Mutating a nanobody against a Pantoea DUF1120 protein

Our target is a DUF1120 domain-containing protein from Pantoea: MKHPLLLTLVVTACLLTGTAARAECQIQLSEATIAYAPVTRGELLSCPGNSLTSSELRLCDTRHLDITVSCDRSTPITLAFNSAAKDSSHYRFGNGGQATLILHDVFIDNQPVTIDSAGQRGAEMAFTPGSTLRFWQNNAPALGRVLRGKVSITSWISSKETRVNEAQTWELNGAFVTGNPAN

Our starting nanobody, numbered sequentially rather than by an antibody scheme, is: DVQLVESGGGLVQPGGSLRLSCAASGRTYGVPGMGWFRQAPGKAREFVVAIDLFGLIKDAVSLEGRFTISRDNAKNTVYLQINSLRPEDTAVYYCASSFSPSIKDFPRPEQYVYWGQGTLVTVSS

Folding the sequences together gives this model.
Amino acid sequence: MKHPLLLTLVVTACLLTGTAARAECQIQLSEATIAYAPVTRGELLSCPGNSLTSSELRLCDTRHLDITVSCDRSTPITLAFNSAAKDSSHYRFGNGGQATLILHDVFIDNQPVTIDSAGQRGAEMAFTPGSTLRFWQNNAPALGRVLRGKVSITSWISSKETRVNEAQTWELNGAFVTGNPAN
Amino acid sequence: DVQLVESGGGLVQPGGSLRLSCAASGRTYGVPGMGWFRQAPGKAREFVVAIDLFGLIKDAVSLEGRFTISRDNAKNTVYLQINSLRPEDTAVYYCASSFSPSIKDFPRPEQYVYWGQGTLVTVSS
């Protein structure tokens, strides 16, 4: 009489547990804090694109971050930015200001990718409140372990909010996130 | 810096249509607004239409919706569709880019930092 039966159960359990695991990803930024030098209304008015009739005054310097997402296995990497919304397209910057964050120069496993946000595709894409960026390569979702990209940050303050009696602080606090999208 | 190159101008008959293109090159990220202006011979430059980074549009009310702007972010290109062309639409059409995030600023030419060289549209029978 021979011993039956043990192999079938082990194979089934290994396949279900091993193949269903989500990738674990980590996000690294070149800087955790971006600080602007103190600035006056007069200095802002000297910046290109600002004028006395501007409703919003741009902070003169567009700021830049390098972002890296490293995953322990190949996955359809996603990115979003969570911060207080000013409107459907802009993040709140301090009291009455706003900011945009634009992802560009994106590579997954050293291959260039296209960025998708809500069905719009491009080599550059804004983060928007409530949206998740996805990545495409060869007309399919890009799969990979390492995303590298650049984030360019442009900030504005309301022209009327620059008329202050004492120094004021404007802040944006947020977090980049990655995870499984509902696809 | 950003460079803007218009194309698609030419000679057209009254009642015709034309599509102008504005290709942007260089460091285009962070430039929220793209707009069209025109200048007829002997006249001041006038605002036609503009679009922000997110597709919100400001147009000149006097042009009665005959001018439609669209943006293709994948190609860094903005288009101006001109319908029902009239002889008074004869002008050099300029593409421009603005750092303003607010569409209420778009009619003001001083809000635009980069300008194309222009493309001539002539409407004549």

Every structure and binding effect we discuss is inferred by computation, not observed.

The first trial makes F99M and D105N in the binder's CDR3 loop. F99 rests against target R58, and D105 hydrogen-bonds to both the backbone and side chain of target S55. If these mutations are made, the nanobody is predicted to bind worse. M99 keeps the old contacts, but N105 only grazes the target. Losing the bonds to S55 is the likely cost, and we keep the starting design.

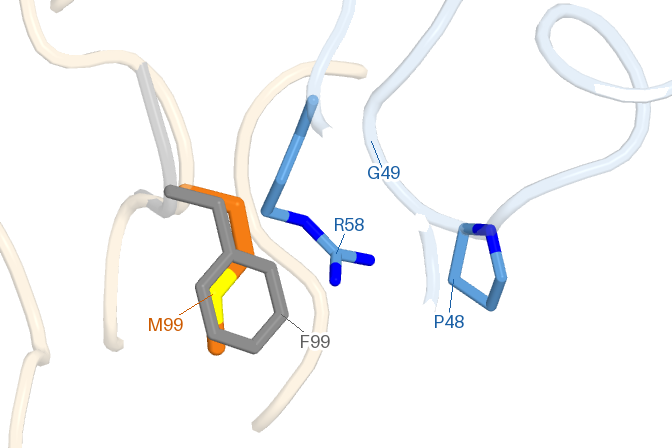
F99M beside target P48, G49 and R58, with the old side chain gray, the new one orange and target residues blue. Dashes in these pictures mark polar contacts in a single prediction; the text counts only contacts that most of the models share.

Trial 2 pairs Y29E in CDR1 with K104S in CDR3. Y29 lies against target H104, E124 and S152, and K104 against target S55. With these changes, predicted affinity falls. S104 hardly reaches S55, while E29 puts a negative charge close to target E124, which probably repels it.

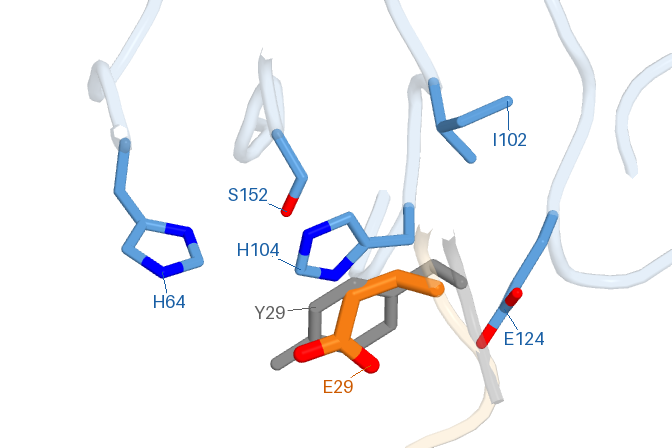
Y29E among target H104, E124 and S152.

Trial 3 makes F54S in CDR2 and S102R in CDR3. F54 nestles among target S89, H90, T100, A126 and T128, whereas S102 only brushes target S55 and E56. This variant is predicted to be a far worse binder than the start. It cannot be placed reliably on the target, so we can only suspect the missing ring or the bulky arginine.

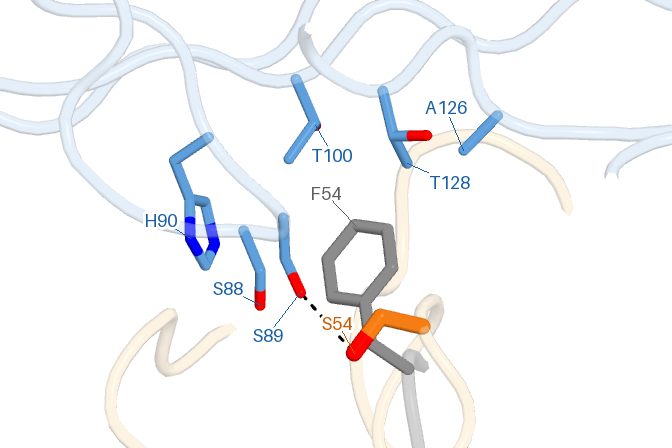
F54S with target S89, H90, T100, A126 and T128.

Trial 4 makes P32H in CDR1 and L56K in CDR2. P32 leans on target W156, and L56 has no stable contact. If we make both, binding is expected to improve, and this becomes the best design so far. H32 keeps W156 and adds packing and a hydrogen bond with target T100, a bond proline's side chain cannot make. Binder framework residue N73 also gains a bond to target Q120. K56 merely skims target D87, so histidine seems the likelier contributor, though neither is tested alone.

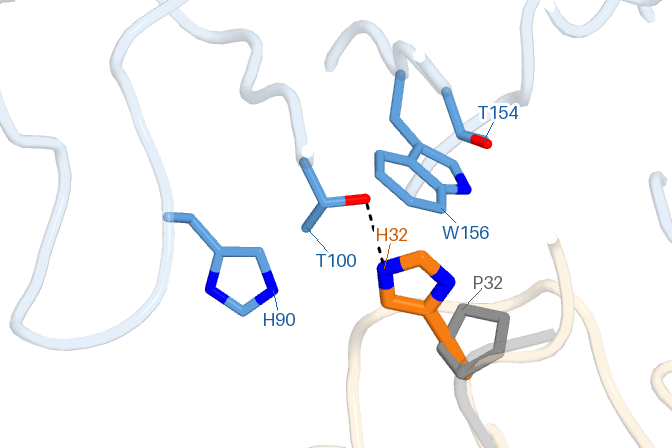
P32H near target T100, T154 and W156.

Trial 5 adds G30I in CDR1 and S102N in CDR3. G30 lightly touches target I102 and T154, as S102 does target S55 and E56. Through these mutations, predicted affinity rises, and we carry both forward. I30 meets target T62, and N102 hydrogen-bonds to target S55. Binder H32, L53 and F99 gain packing on target T154, I102 and P48 respectively, which may outweigh some packing lost around target S54 and S55.

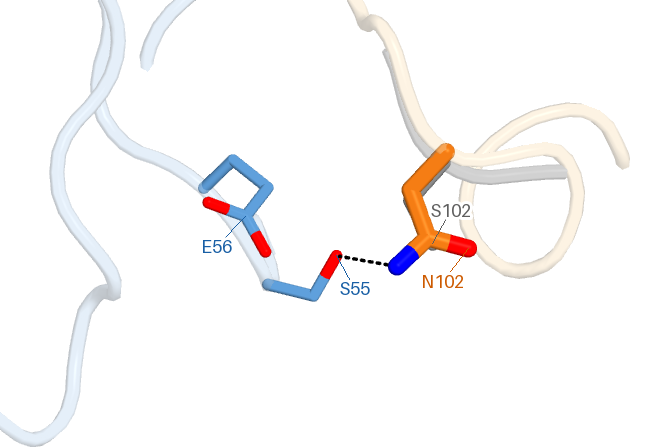
S102N beside target S55 and E56.

Trial 6 makes Y29I and F54Q. Y29 now touches target H64, I102, H104, E124 and S152, and F54 still occupies its patch around target H90. The variant is modelled as a far worse binder than the best design so far. I29 makes no lasting contact, Q54 keeps only target S89, and binder H32 loses target T100. Presumably neither replacement supplies the broad face of an aromatic ring.

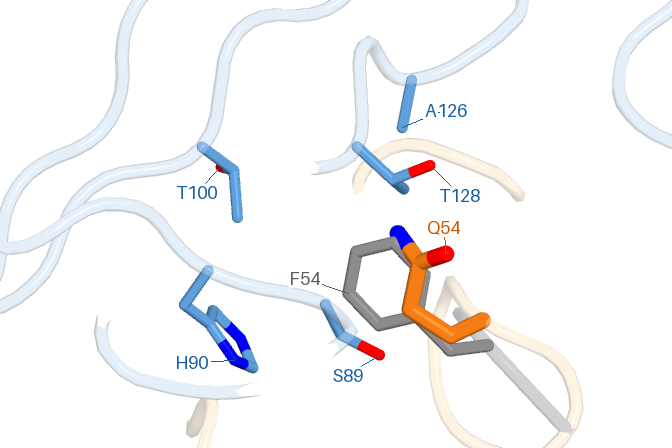
F54Q with target S89, H90, T100, A126 and T128.

Trial 7 combines I30S with the reversion H32P. I30 sits on target T62, while H32 bonds to target T100 and lies against T154 and W156. If both are replaced, the nanobody is predicted to bind far worse. S30 scarcely reaches T62, and P32 retains only W156. The smaller side chains seem to loosen CDR1's hold at two points at once.

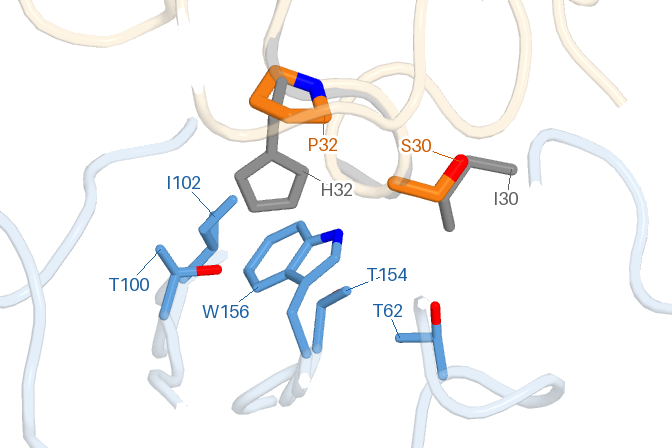
H32P and I30S near target T62, T100, T154 and W156.

Trial 8 pairs I30S with F54Y, changing the residue on target T62 and the ring beside target H90. With this pair, computed affinity drops sharply. Y54 keeps most of the packing and even hydrogen-bonds to target T100 and the S89 backbone. But S30 has no steady partner, and binder H32 loses its own bond to T100. The new hydroxyl may compete with that histidine, although I30S could also account for the drop.

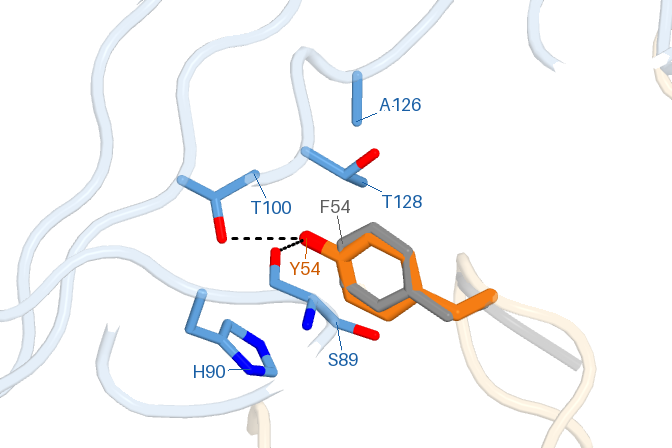
F54Y among target S89, H90, T100, A126 and T128.

Trial 9 makes T28A and Y29S in CDR1. T28 hydrogen-bonds to target E124, and Y29 covers the surface around target H104. Against this target, the variant is predicted to be far weaker than the best design so far. Neither new residue holds a contact, probably because alanine lacks threonine's hydroxyl and serine lacks tyrosine's reach.

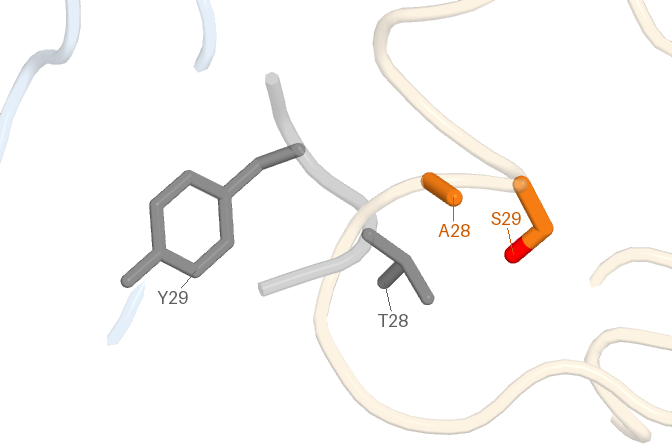
Y29S and T28A, with the old binder laid onto the new pose and no target residue near enough to draw.

Trial 10 makes Y29Q and F99V. Y29 again starts on the patch around target H104, and F99 lies against target P48 and R58. If we make these swaps, binding is expected to weaken. Q29 retains only target H104 and S152, V99 gives up P48, and binder D105 loses its bond to the target S55 backbone. The reduced packing of both replacements plausibly contributes.

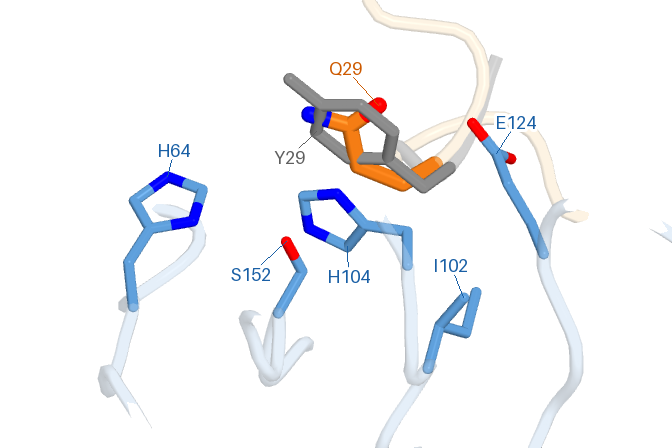
Y29Q with target H64, I102, H104, E124 and S152.

Trial 11 makes Y29V, F54Y, D105E and E110D. The rings sit by target H104 and H90 respectively, while in CDR3, D105 bonds to target S55 and E110 to target T53. Through these changes, predicted affinity falls steeply. The binder shifts, V29 loses contact, and the shorter D110 only grazes T53. E105 keeps a bond to S55 and Y54 bonds to the target S89 backbone, but binder H32 again loses its bond to target T100. With so much moving, we cannot single out a cause.

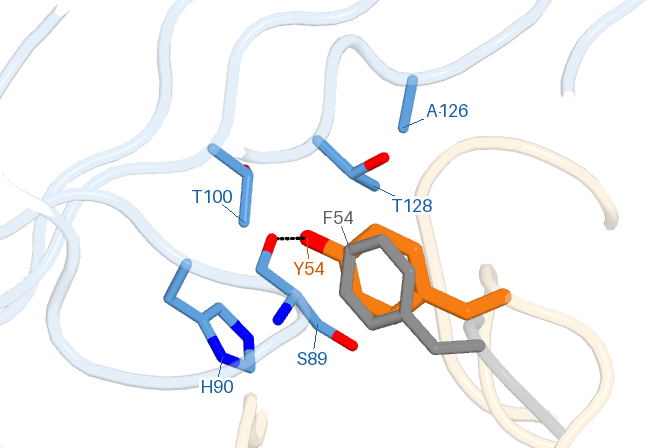
F54Y beside target S89, H90, T100, A126 and T128.

Trial 12 makes H32Q in CDR1 and P101S in CDR3. H32 engages target T100, T154 and W156, and P101 rests on target E56, Q98 and W156. This variant is predicted to bind about as well as the best design so far, which we keep. Q32 hydrogen-bonds to T100 and T154, S101 to E56 and Q98, and both still touch W156. These polar contacts may offset losses elsewhere, including binder D105's bond to the target S55 backbone.

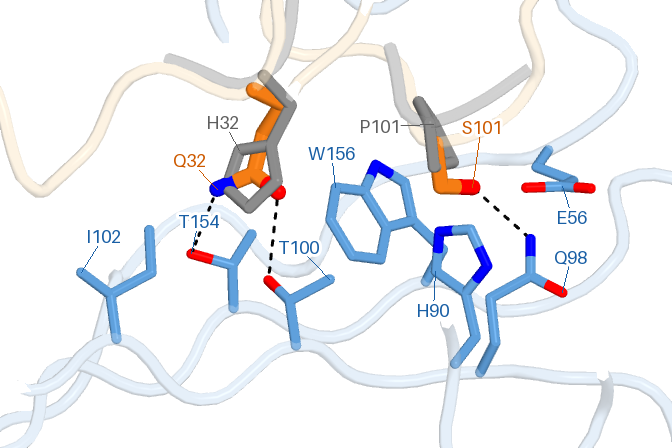
H32Q and P101S near target E56, Q98, T100, T154 and W156.

Trial 13 makes F99E, S100M, R108L and Q111I, all in CDR3. On the target, F99 touches P48 and R58, S100 brushes W156, R108 leans on T53, and Q111 hydrogen-bonds to S51 and S54. If all four are made, the nanobody is predicted to bind better, and we carry them forward. E99 forms a salt bridge with R58, M100 settles against target E56, and L108 keeps T53. I111 makes little contact, and binder Y29 and I30 lose some packing. The charge pair and the longer methionine may more than compensate, but we cannot divide the credit.

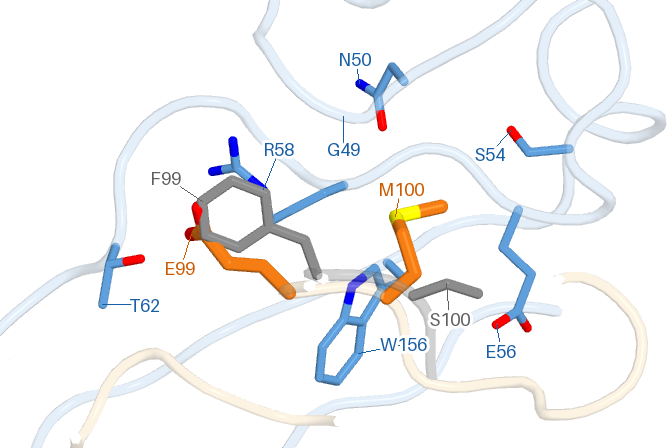
F99E and S100M with target E56, R58 and W156.

Trial 14 makes P101V and V113A in CDR3. P101 now touches target Q98 and W156, and V113 touches target P48. With these mutations, modelled affinity declines. V101 keeps proline's partners, but A113 no longer reaches P48, and binder M100 trades target E56 for W156. The lost nonpolar contact may be responsible, or the loop may miss proline's rigidity.

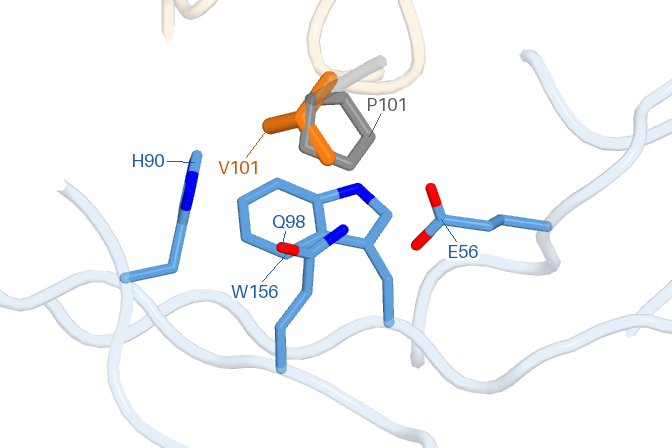
P101V beside target E56, H90, Q98 and W156.

Trial 15 makes F54N and M100Y. F54 fills the patch around target H90, and M100 rests on target E56. The variant is expected to be a far worse binder than the best design so far. Y100 adds hydrogen bonds to target G49 and N50, and N54 bonds to target S88 and S89, but the phenylalanine's packing is gone. The extra bonds apparently do not replace it.

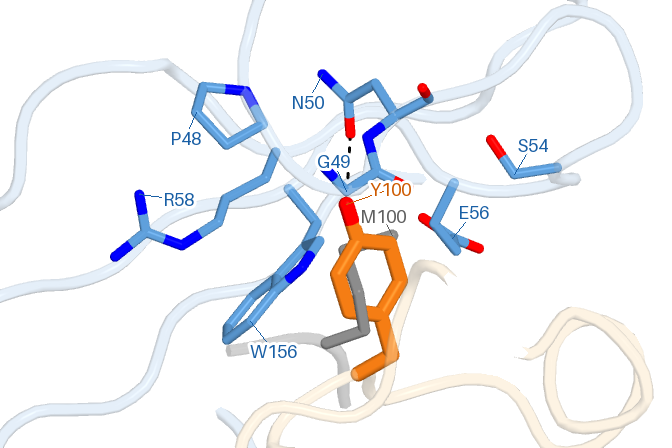
M100Y near target G49, N50, E56 and W156.

Trial 16 makes L53Y in CDR2 and P101L in CDR3. L53 lies against target I102, and P101 against target Q98 and W156. If both are changed, binding is predicted to be far worse. Y53 leaves I102 to bond with the target A126 backbone, while L101 keeps its partners and adds target H90. These contacts do not explain so large a loss.

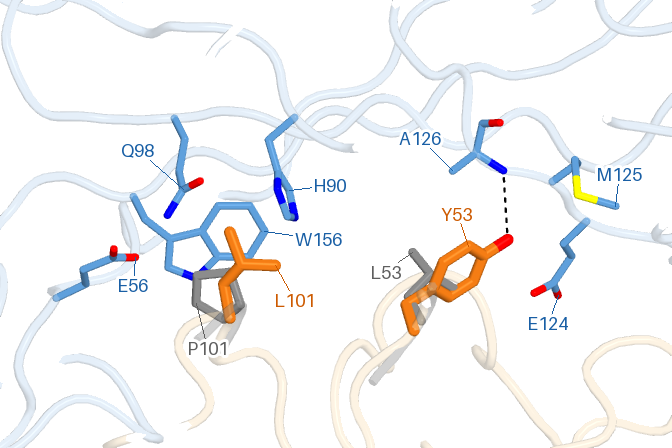
P101L and L53Y with target H90, Q98, A126 and W156.

The best design overall comes from trial 13 and is predicted to bind far better than the start. It carries G30I, P32H, L56K, F99E, S100M, S102N, R108L and Q111I.

Its sequence is: DVQLVESGGGLVQPGGSLRLSCAASGRTYIVHGMGWFRQAPGKAREFVVAIDLFGKIKDAVSLEGRFTISRDNAKNTVYLQINSLRPEDTAVYYCASSEMPNIKDFPLPEIYVYWGQGTLVTVSS

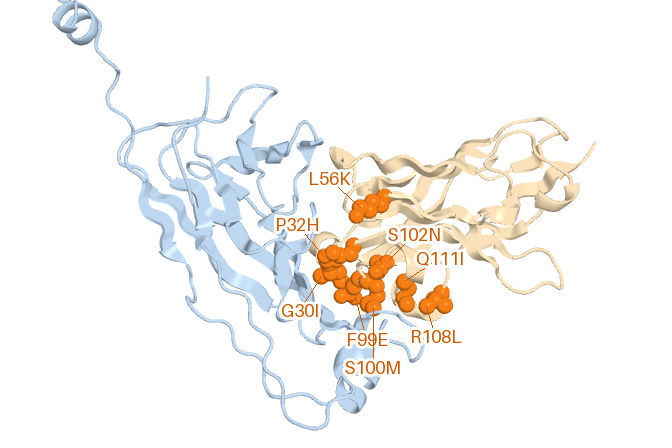
The whole final complex, with the target pale blue, the binder pale orange and side chains that differ from the start as orange spheres.

So what does this target want? Because mutations always come in groups here, each preference is an inference. The predictions favor tyrosine at binder position 29, against target H104, and phenylalanine at 54, in the patch around target H90. Every variant replacing either fares worse, even with tyrosine at 54. At binder position 32, they favor a side chain that bonds to target T100 while touching W156, as histidine and glutamine do. Nearby, they support binder T28 for its bond to target E124, L53 against target I102, and isoleucine over serine at 30.

In CDR3, the predictions favor an acid at 99 facing target R58, methionine at 100 against target E56, aspartate at 105 bonded to target S55, glutamate at 110 reaching target T53, and valine at 113 on target P48. They argue against placing negative charge beside target E124, disturbing the bond from position 32 to target T100, or trading the aromatic packing at 29 and 54 for smaller side chains, even ones that add hydrogen bonds.